The target is a DUF4145 domain-containing protein from Gammaproteobacteria.

Target sequence: MAVYFFFFYSLGSELQLKTYSVIEHALRIKANRQDLMLRQLLVLANHKNWLKDSGFRHIEEPDSENSYCASLVKTLPQLRNESAHGVPPLVWDCIGHIEKCADLVNQLFPRPRKAH

Starting antibody Fv, with its heavy chain (HC) and light chain (LC) each numbered sequentially: VH: DVQLQESGPSLVKPSQTLSLTCSVTGDYVNSGEWSWIRKFPGNRLEYMGYVIFPGLTYYNPSLKSRISITRDTSKNQYYLDLNSVTTEDTATYYCANEFRQYWGQGTLVTVSA VL: DIVLTQSPATLSVTPGNSVSLSCRASQSVFYALHWYQQKSHESPRLLIKFANQRASGIPSRFSGSGSGTDFTLSINSVETEDFGMYFCQQSETENDTFGGGTKLEIK

Co-folded model of the target and the binder:
Amino acid sequence: MAVYFFFFYSLGSELQLKTYSVIEHALRIKANRQDLMLRQLLVLANHKNWLKDSGFRHIEEPDSENSYCASLVKTLPQLRNESAHGVPPLVWDCIGHIEKCADLVNQLFPRPRKAH
Amino acid sequence: DVQLQESGPSLVKPSQTLSLTCSVTGDYVNSGEWSWIRKFPGNRLEYMGYVIFPGLTYYNPSLKSRISITRDTSKNQYYLDLNSVTTEDTATYYCANEFRQYWGQGTLVTVSA
Amino acid sequence: DIVLTQSPATLSVTPGNSVSLSCRASQSVFYALHWYQQKSHESPRLLIKFANQRASGIPSRFSGSGSGTDFTLSINSVETEDFGMYFCQQSETENDTFGGGTKLEIK
């Protein structure tokens, strides 16, 4: 238990920091704006309706307000800042962080629909 | 349905701590952004601060030395503590999750000797 | 702090007419500008978020526009239930601020 916990905790913090970087980079590509900071990029994403609560698999009851997406404007920059201070909380949900990142990025760059 | 309800004293003496509770039903305070906002006489609104998962807070700089926002996820409640109040803290206090359009009804707190 | 200046302070309107309410920011707030309605003895109600996105349940007669420092809330064909206070709020910085409000009243 302790050996697995120690290794996965270290990997989890690095992955968490990487997910914020991936999100910010994807948003800059989508916006075609290298000059915007993460908070502004999330404001723009909400203003343009790029993100929907229904696009996140961890949101069990998405609402029509897209309130989770709106809350990211404040929550993601603060979580990134806490992670950058080098003392992230103990996290058992490394896969959950990757899935949230993937769900966000996939909404910015959806695959073309191939319906017959 | 989500409901927010403020509770606490309606009268507080100067120099005391104003303590309010927001009770939430229909959603969990362990996710999202949970705010305190107050309205002064004369219709001026002030954003006081918020708490988010995993317990991170933001406080209005004008209040930073006096304010504390905390939560208790087992009771599904979050709290406002405002220290060292004066008569200028007389206001109607709202708890809110504004982007989900959830607001408490507001509670008037009067600070007077 | 970012100061939001709302004008006019009071706007008298006959039901059925259309109005525009102004909110000007002391520095750019990008698209992080939101509009609220508050009627007497009620809590504020979110109308428009992120400059132009109507909140759920808000009638289509309400619309928002603008970016940067100049923002407008438009109400087409004002109805009697629309009278009350209207506030803008910015969230560009973590120090959110509200405008002083515009009172919409019957005349």

None of these binders has been made or tested, and all structures and binding effects are predictions.

## Variant 1: four CDRs

The first variant changes HC glutamate 33 to aspartate, HC phenylalanine 53 to leucine, LC asparagine 52 to tyrosine and LC serine 91 to asparagine. In that order, the original residues form a salt bridge with target Lys74, graze target Leu79, and hydrogen-bond to target His47 and Arg39.

Predicted affinity falls, so the starting design remains the baseline. The shorter HC Asp33 keeps the salt bridge but no longer lies against Lys74, and LC Asp96 loses its own bridge to that lysine. A looser hold there may explain the drop.

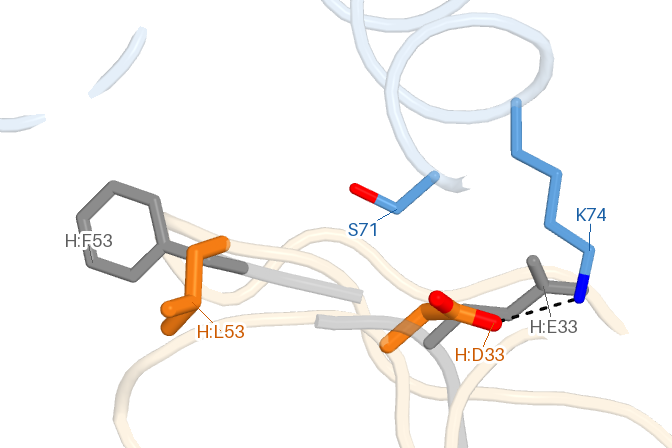
HC glutamate 33 to aspartate and phenylalanine 53 to leucine near target Ser71 and Lys74, with old side chains gray, new ones orange and target residues blue. Here and below, any dashes link polar atoms that lie close in one sampled model; only those that persist from model to model count as bonds in the text.

## Variant 2: CDR-L2 and CDR-L3

LC alanine 55, which just reaches target Glu65, goes to leucine. So does LC glutamate 92, which hydrogen-bonds to target Arg39 and Gln40.

The modelled interaction gets stronger, and this becomes the baseline. LC Leu55 rests against Glu65, LC Ser56 gains a hydrogen bond to it, and LC Leu92 leans on Gln40. The added nonpolar contact seems to outweigh lost polar ones, including LC Lys49's salt bridge to Glu65.

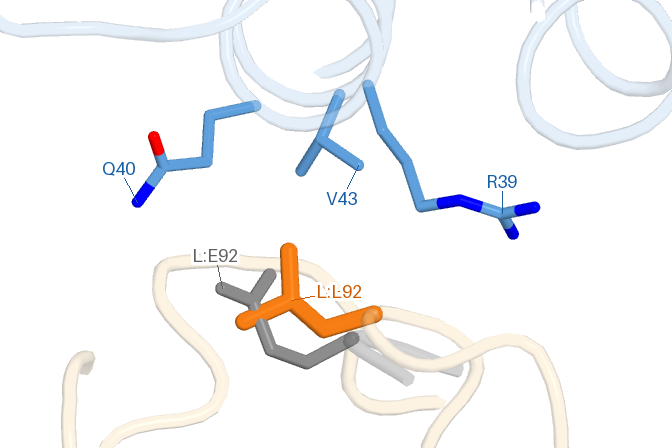
LC glutamate 92 to leucine beside target Arg39, Gln40 and Val43.

## Variant 3: two isomer swaps

HC isoleucine 52 to leucine is paired with LC leucine 92 to isoleucine. The first sits against target Thr75 and Gln78, the second against target Gln40.

Predicted binding holds steady, and the baseline stays. Only Gln78 slips from their reach, while HC Glu98 gains a salt bridge to target Lys74. Both sites appear to tolerate different branching.

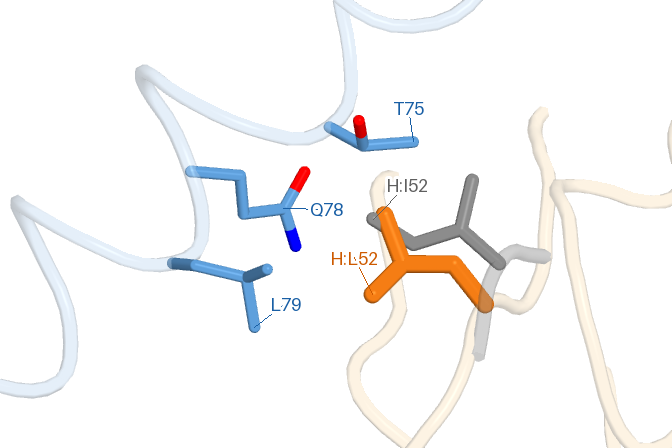
HC isoleucine 52 to leucine with target Thr75, Gln78 and Leu79.

## Variant 4: CDR-H2 and two phenylalanines

The substitutions are HC leucine 56 to threonine, HC tyrosine 58 to valine, LC phenylalanine 30 to tyrosine and LC phenylalanine 50 to isoleucine. HC Leu56 meets target Gln78, Leu79 and Glu82, and HC Tyr58 brushes Gln78. LC Phe30 covers target Leu36, Gln40, Val43 and Leu44, while LC Phe50 lies among target Val43, Asn46, His47, Ala70 and Val73.

This variant comes out far behind in the prediction, with no reliable placement on the target. Disturbing several hydrophobic contacts at once is a plausible cause.

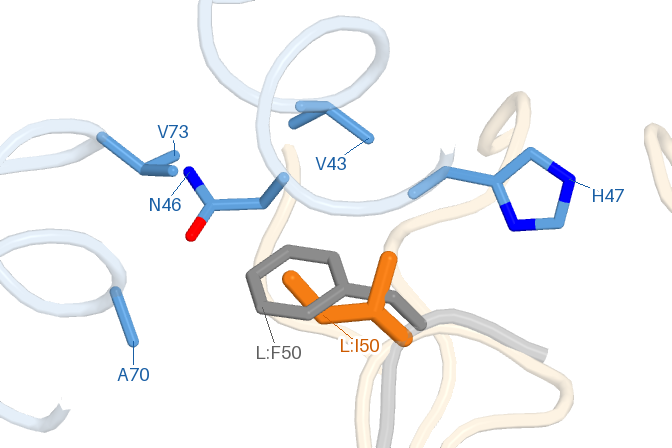
LC phenylalanine 50 to isoleucine among target Val43, Asn46, His47, Ala70 and Val73.

## Variant 5: CDR-L1 and the heavy chain

LC phenylalanine 30 to tyrosine returns, with LC tyrosine 31 to asparagine, HC threonine 57 to isoleucine and HC arginine 100 to glutamine. LC Tyr31 rests on target Leu44 and His47, HC Thr57 skims target Gln78, and HC Arg100 touches target Ser67.

Predicted binding is much weaker, and the binder's position becomes uncertain. Both LC substitutions add polarity over the target's leucines, which may be costly.

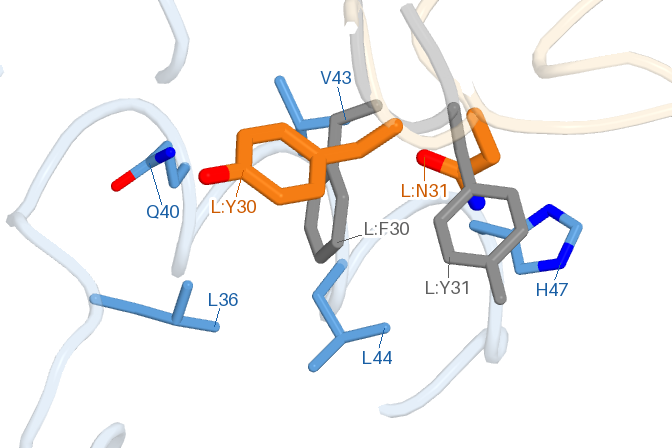
LC phenylalanine 30 to tyrosine and tyrosine 31 to asparagine, overlaid on the baseline pose near target Leu36, Gln40, Val43, Leu44 and His47.

## Variant 6: CDR-H2, CDR-L1 and CDR-L3

This variant takes HC isoleucine 52 to tyrosine, LC tyrosine 31 to histidine, and both LC threonine 93 and LC aspartate 96 to glutamine. The first two adjoin target Thr75 and Leu44, respectively. LC Thr93 grazes target Arg39, and LC Asp96 pairs with target Lys74.

Predicted affinity falls sharply, leaving no trustworthy complex. Crowding at HC 52, polarity at LC 31 and the lost charge could each contribute.

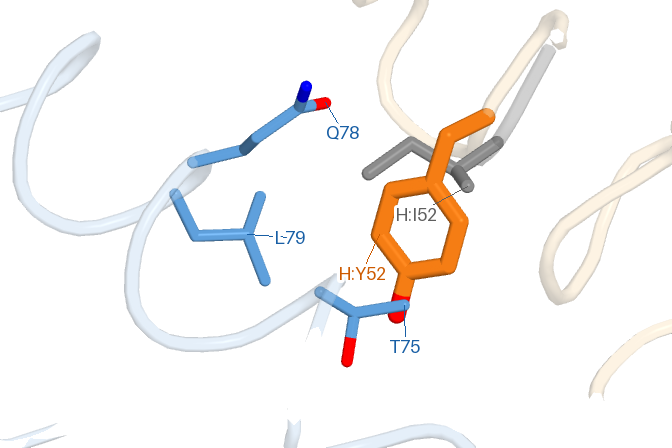
HC isoleucine 52 to tyrosine, overlaid on the baseline pose near target Thr75, Gln78 and Leu79.

## Variant 7: two arginines

LC tyrosine 31, on target Leu44 and His47, becomes arginine. So does LC serine 56, which hydrogen-bonds to target Glu65.

The modelled interaction gets far weaker, with no convincing binding mode. A charge probably suits Leu44 poorly, and a long side chain may disrupt the serine's close bonding.

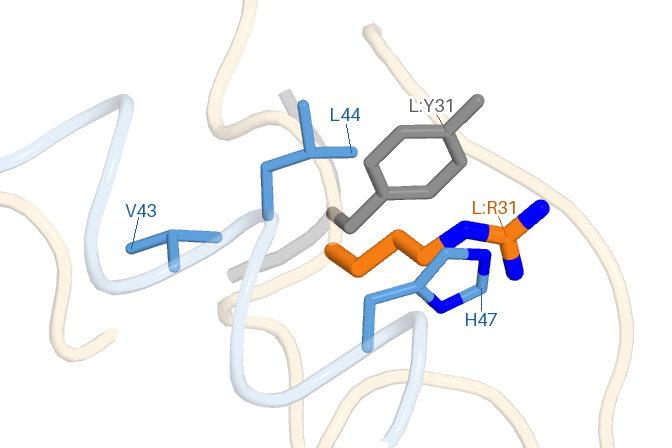
LC tyrosine 31 to arginine, overlaid on the baseline pose near target Val43, Leu44 and His47.

## Variant 8: an isomer and a hydroxyl

HC leucine 56 to isoleucine accompanies LC phenylalanine 50 to tyrosine. The leucine lies along target Gln78, Leu79 and Glu82, and the ring sits by target Val43, Ala70 and Val73.

The pair comes out behind in the prediction. Both keep their contacts, and LC Tyr50 even adds a hydrogen bond to the Ala70 backbone, though LC Leu92 leaves target Gln40. Stripping water from a hydroxyl in this nonpolar site may cost more than the bond repays.

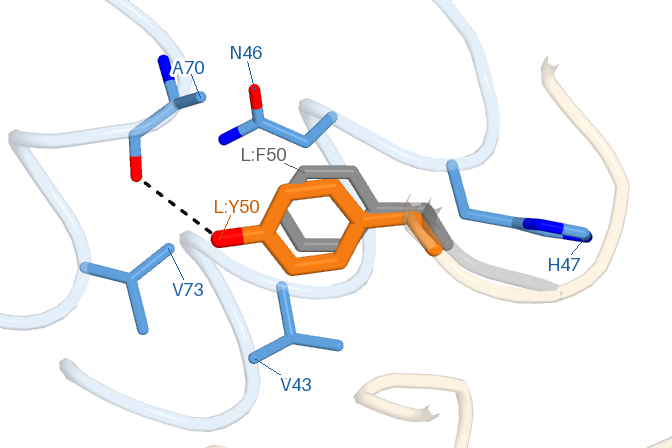
LC phenylalanine 50 to tyrosine among target Val43, Asn46, His47, Ala70 and Val73.

## Variant 9: CDR-L1 and CDR-L3

On the LC, phenylalanine 30 goes to tyrosine, leucine 92 to proline, threonine 93 to arginine and aspartate 96 to tyrosine. The first two touch target Gln40, the threonine grazes target Arg39, and the aspartate bridges to target Lys74.

Predicted affinity falls steeply, and the docking is unreliable. Proline may distort CDR-L3, and arginine may repel Arg39. LC Tyr30 again accompanies a large loss, but always alongside other substitutions.

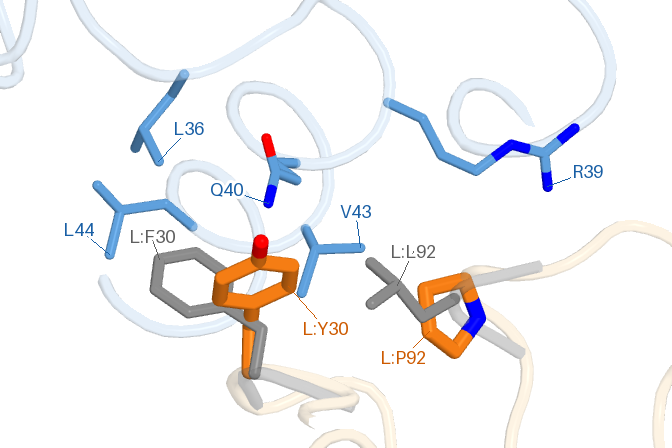
LC phenylalanine 30 to tyrosine and leucine 92 to proline, overlaid on the baseline pose near target Leu36, Arg39, Gln40, Val43 and Leu44.

## Variant 10: shorter side chains

HC arginine 100, against target Ser67, becomes serine. LC glutamate 94, marginally touching target Arg39, becomes aspartate.

The prediction is about level with the baseline. LC Asp94 forms a salt bridge with Arg39, perhaps offset by reduced contact with target Ser67, Gln78 and Gln40.

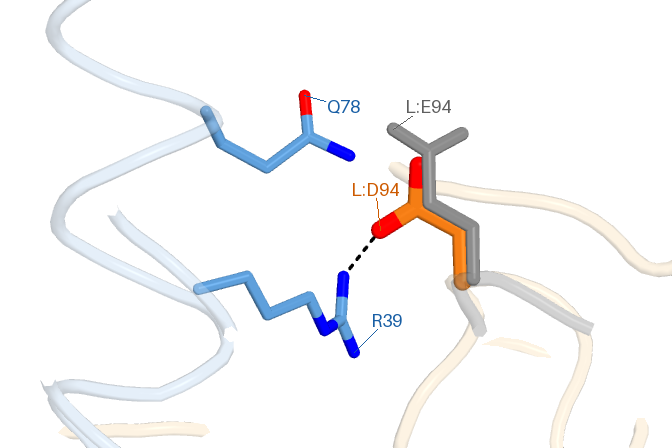
LC glutamate 94 to aspartate with target Arg39 and Gln78.

## Variant 11: moving a negative charge

LC asparagine 52 to aspartate comes with LC aspartate 96 to proline. The asparagine brushes target His47, and the original aspartate pairs with target Lys74.

Predicted affinity is essentially unchanged. LC Asp52 hydrogen-bonds to His47, and HC Glu98 picks up the salt bridge that LC 96 gives up. Lys74 seems able to switch acidic partners.

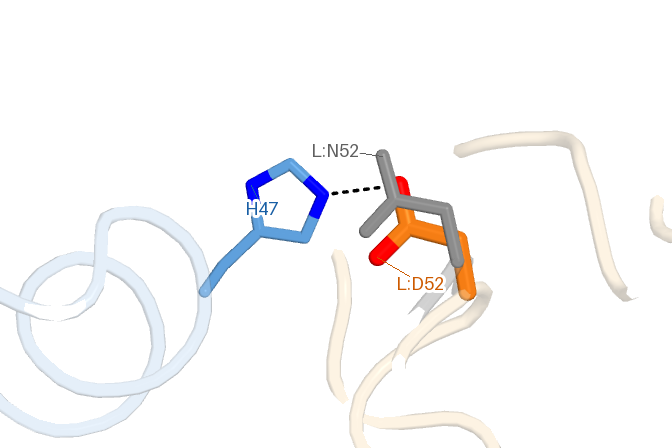
LC asparagine 52 to aspartate beside target His47.

## Variant 12: methionine and phenylalanine

LC tyrosine 31, on target Leu44 and His47, goes to methionine. LC serine 91, lightly touching target Arg39 and Val73, goes to phenylalanine.

The modelled interaction is about as strong as before. LC Met31 keeps the tyrosine's contacts, suggesting that a ring is optional. LC Phe91 settles against Val73 and makes a backbone hydrogen bond to Arg39, without evident benefit.

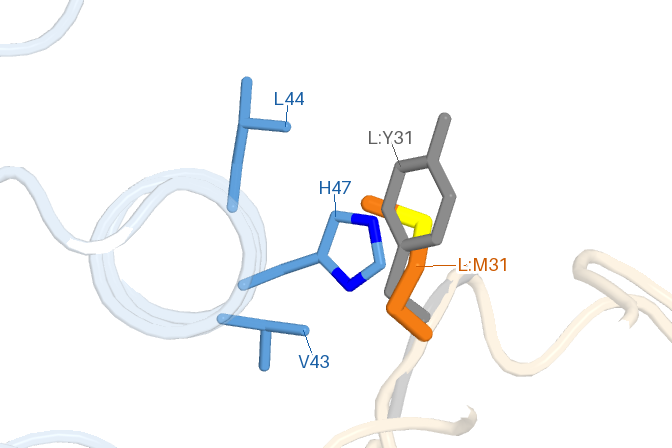
LC tyrosine 31 to methionine with target Val43, Leu44 and His47.

## Variant 13: histidine and glutamine

LC tyrosine 31 to histidine is now paired with LC serine 56 to glutamine. The tyrosine covers target Leu44 and His47, and the serine bonds to target Glu65.

Predicted binding is weaker. LC His31 hydrogen-bonds to His47 but lets go of Leu44, and LC Gln56 trades its side-chain bond to Glu65 for one to target Ser64. Uncovering Leu44 is a likely cost, though the two effects cannot be separated.

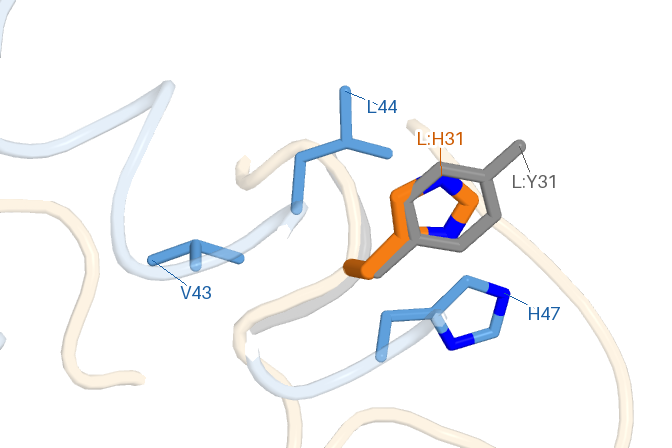
LC tyrosine 31 to histidine with target Val43, Leu44 and His47.

## Variant 14: neighbors in CDR-L1

LC phenylalanine 30 becomes leucine, and LC tyrosine 31 becomes phenylalanine. Together the old rings span target Leu36, Gln40, Val43, Leu44 and His47.

Predicted affinity hardly moves. LC Phe31 keeps Leu44 and His47, so the hydroxyl looks dispensable. LC Leu30 retains only Gln40, and the contacts do not explain why that costs so little.

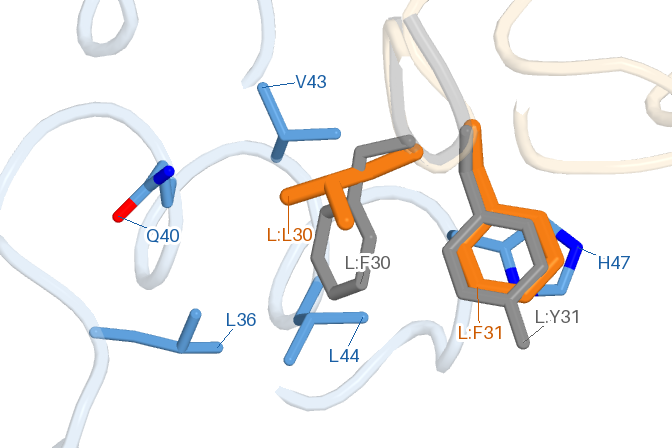
LC phenylalanine 30 to leucine and tyrosine 31 to phenylalanine with target Leu36, Gln40, Val43, Leu44 and His47.

## Variant 15: CDR-H2, CDR-H3 and CDR-L2

HC leucine 56 goes to isoleucine, HC phenylalanine 99 to glutamine, HC arginine 100 to glycine and LC glutamine 53 to arginine. The leucine spans target Gln78, Leu79 and Glu82, and the CDR-H3 pair covers target Ser67 and Ala70. LC Gln53 hydrogen-bonds to target Asn46, His47 and Asn49.

The variant roughly ties the baseline in the prediction. LC Arg53 lies along His47 and Asn49, and LC Asn52 regains its bond to His47, possibly balancing lost contact with Ser67 and Leu79.

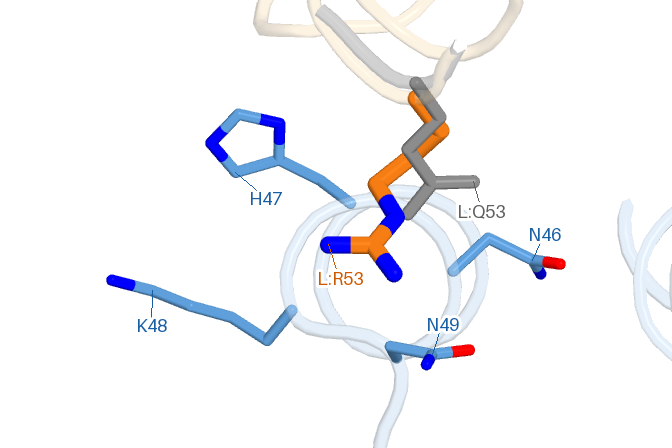
LC glutamine 53 to arginine with target Asn46, His47, Lys48 and Asn49.

## Variant 16: a valine and three arginines

LC glutamine 53 to arginine, beside target His47, now joins HC glutamate 33 to valine, HC proline 54 to arginine and HC glutamine 101 to arginine. HC Glu33 bridges to target Lys74, while HC Pro54 and HC Gln101 only skim target Leu79 and Glu65, respectively.

Predicted affinity rises, and all four substitutions are kept. HC Arg101 forms a salt bridge with Glu65. HC Val33 nestles against target Ser71 and Lys74, whose charge HC Glu98 now meets. LC Arg53 again lines target His47 and Asn49, and HC Arg54 just reaches target Val87. The new charge pairs and the valine's fit are plausible contributors, though none is tested alone.

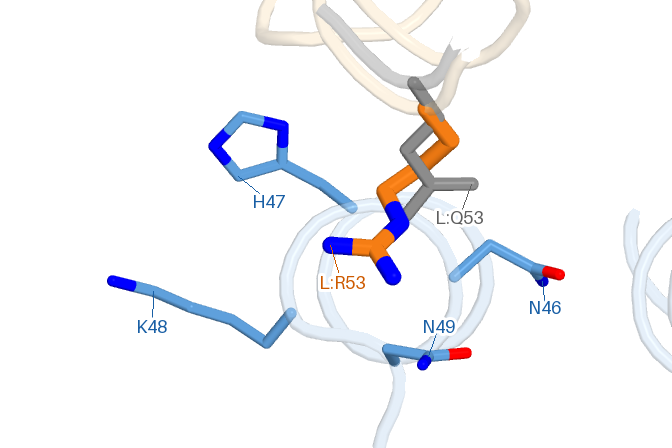
LC glutamine 53 to arginine beside target Asn46, His47, Lys48 and Asn49.

## What the predictions favor

The best design combines variants 2 and 16, and its predicted binding is far stronger than that of the starting design.

Final sequence: VH: DVQLQESGPSLVKPSQTLSLTCSVTGDYVNSGVWSWIRKFPGNRLEYMGYVIFRGLTYYNPSLKSRISITRDTSKNQYYLDLNSVTTEDTATYYCANEFRRYWGQGTLVTVSA VL: DIVLTQSPATLSVTPGNSVSLSCRASQSVFYALHWYQQKSHESPRLLIKFANRRLSGIPSRFSGSGSGTDFTLSINSVETEDFGMYFCQQSLTENDTFGGGTKLEIK

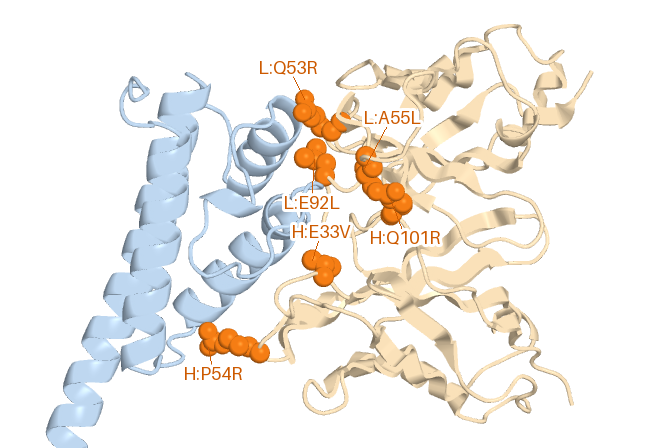
The final complex, with the target pale blue, the binder pale orange and side chains that differ from the start as orange spheres.

The predictions favor hydrophobic cover for the target's helices: phenylalanine at LC 50, phenylalanine or leucine at LC 30, and tyrosine, phenylalanine or methionine at LC 31. On the target's Thr75 to Glu82 stretch, leucine or isoleucine suits HC 52 and HC 56.

They also favor an acidic partner for target Lys74, from LC Asp96 or HC Glu98, with HC Val33 alongside. Target Glu65 is well served by HC Arg101, LC Leu55 and the small LC Ser56, and nearby target Asp63 pairs with HC Arg100.

The changes to avoid, all seen only in combinations, are an added hydroxyl at LC 30 or LC 50, asparagine, histidine or arginine at LC 31, a long side chain at LC 56, and tyrosine at HC 52.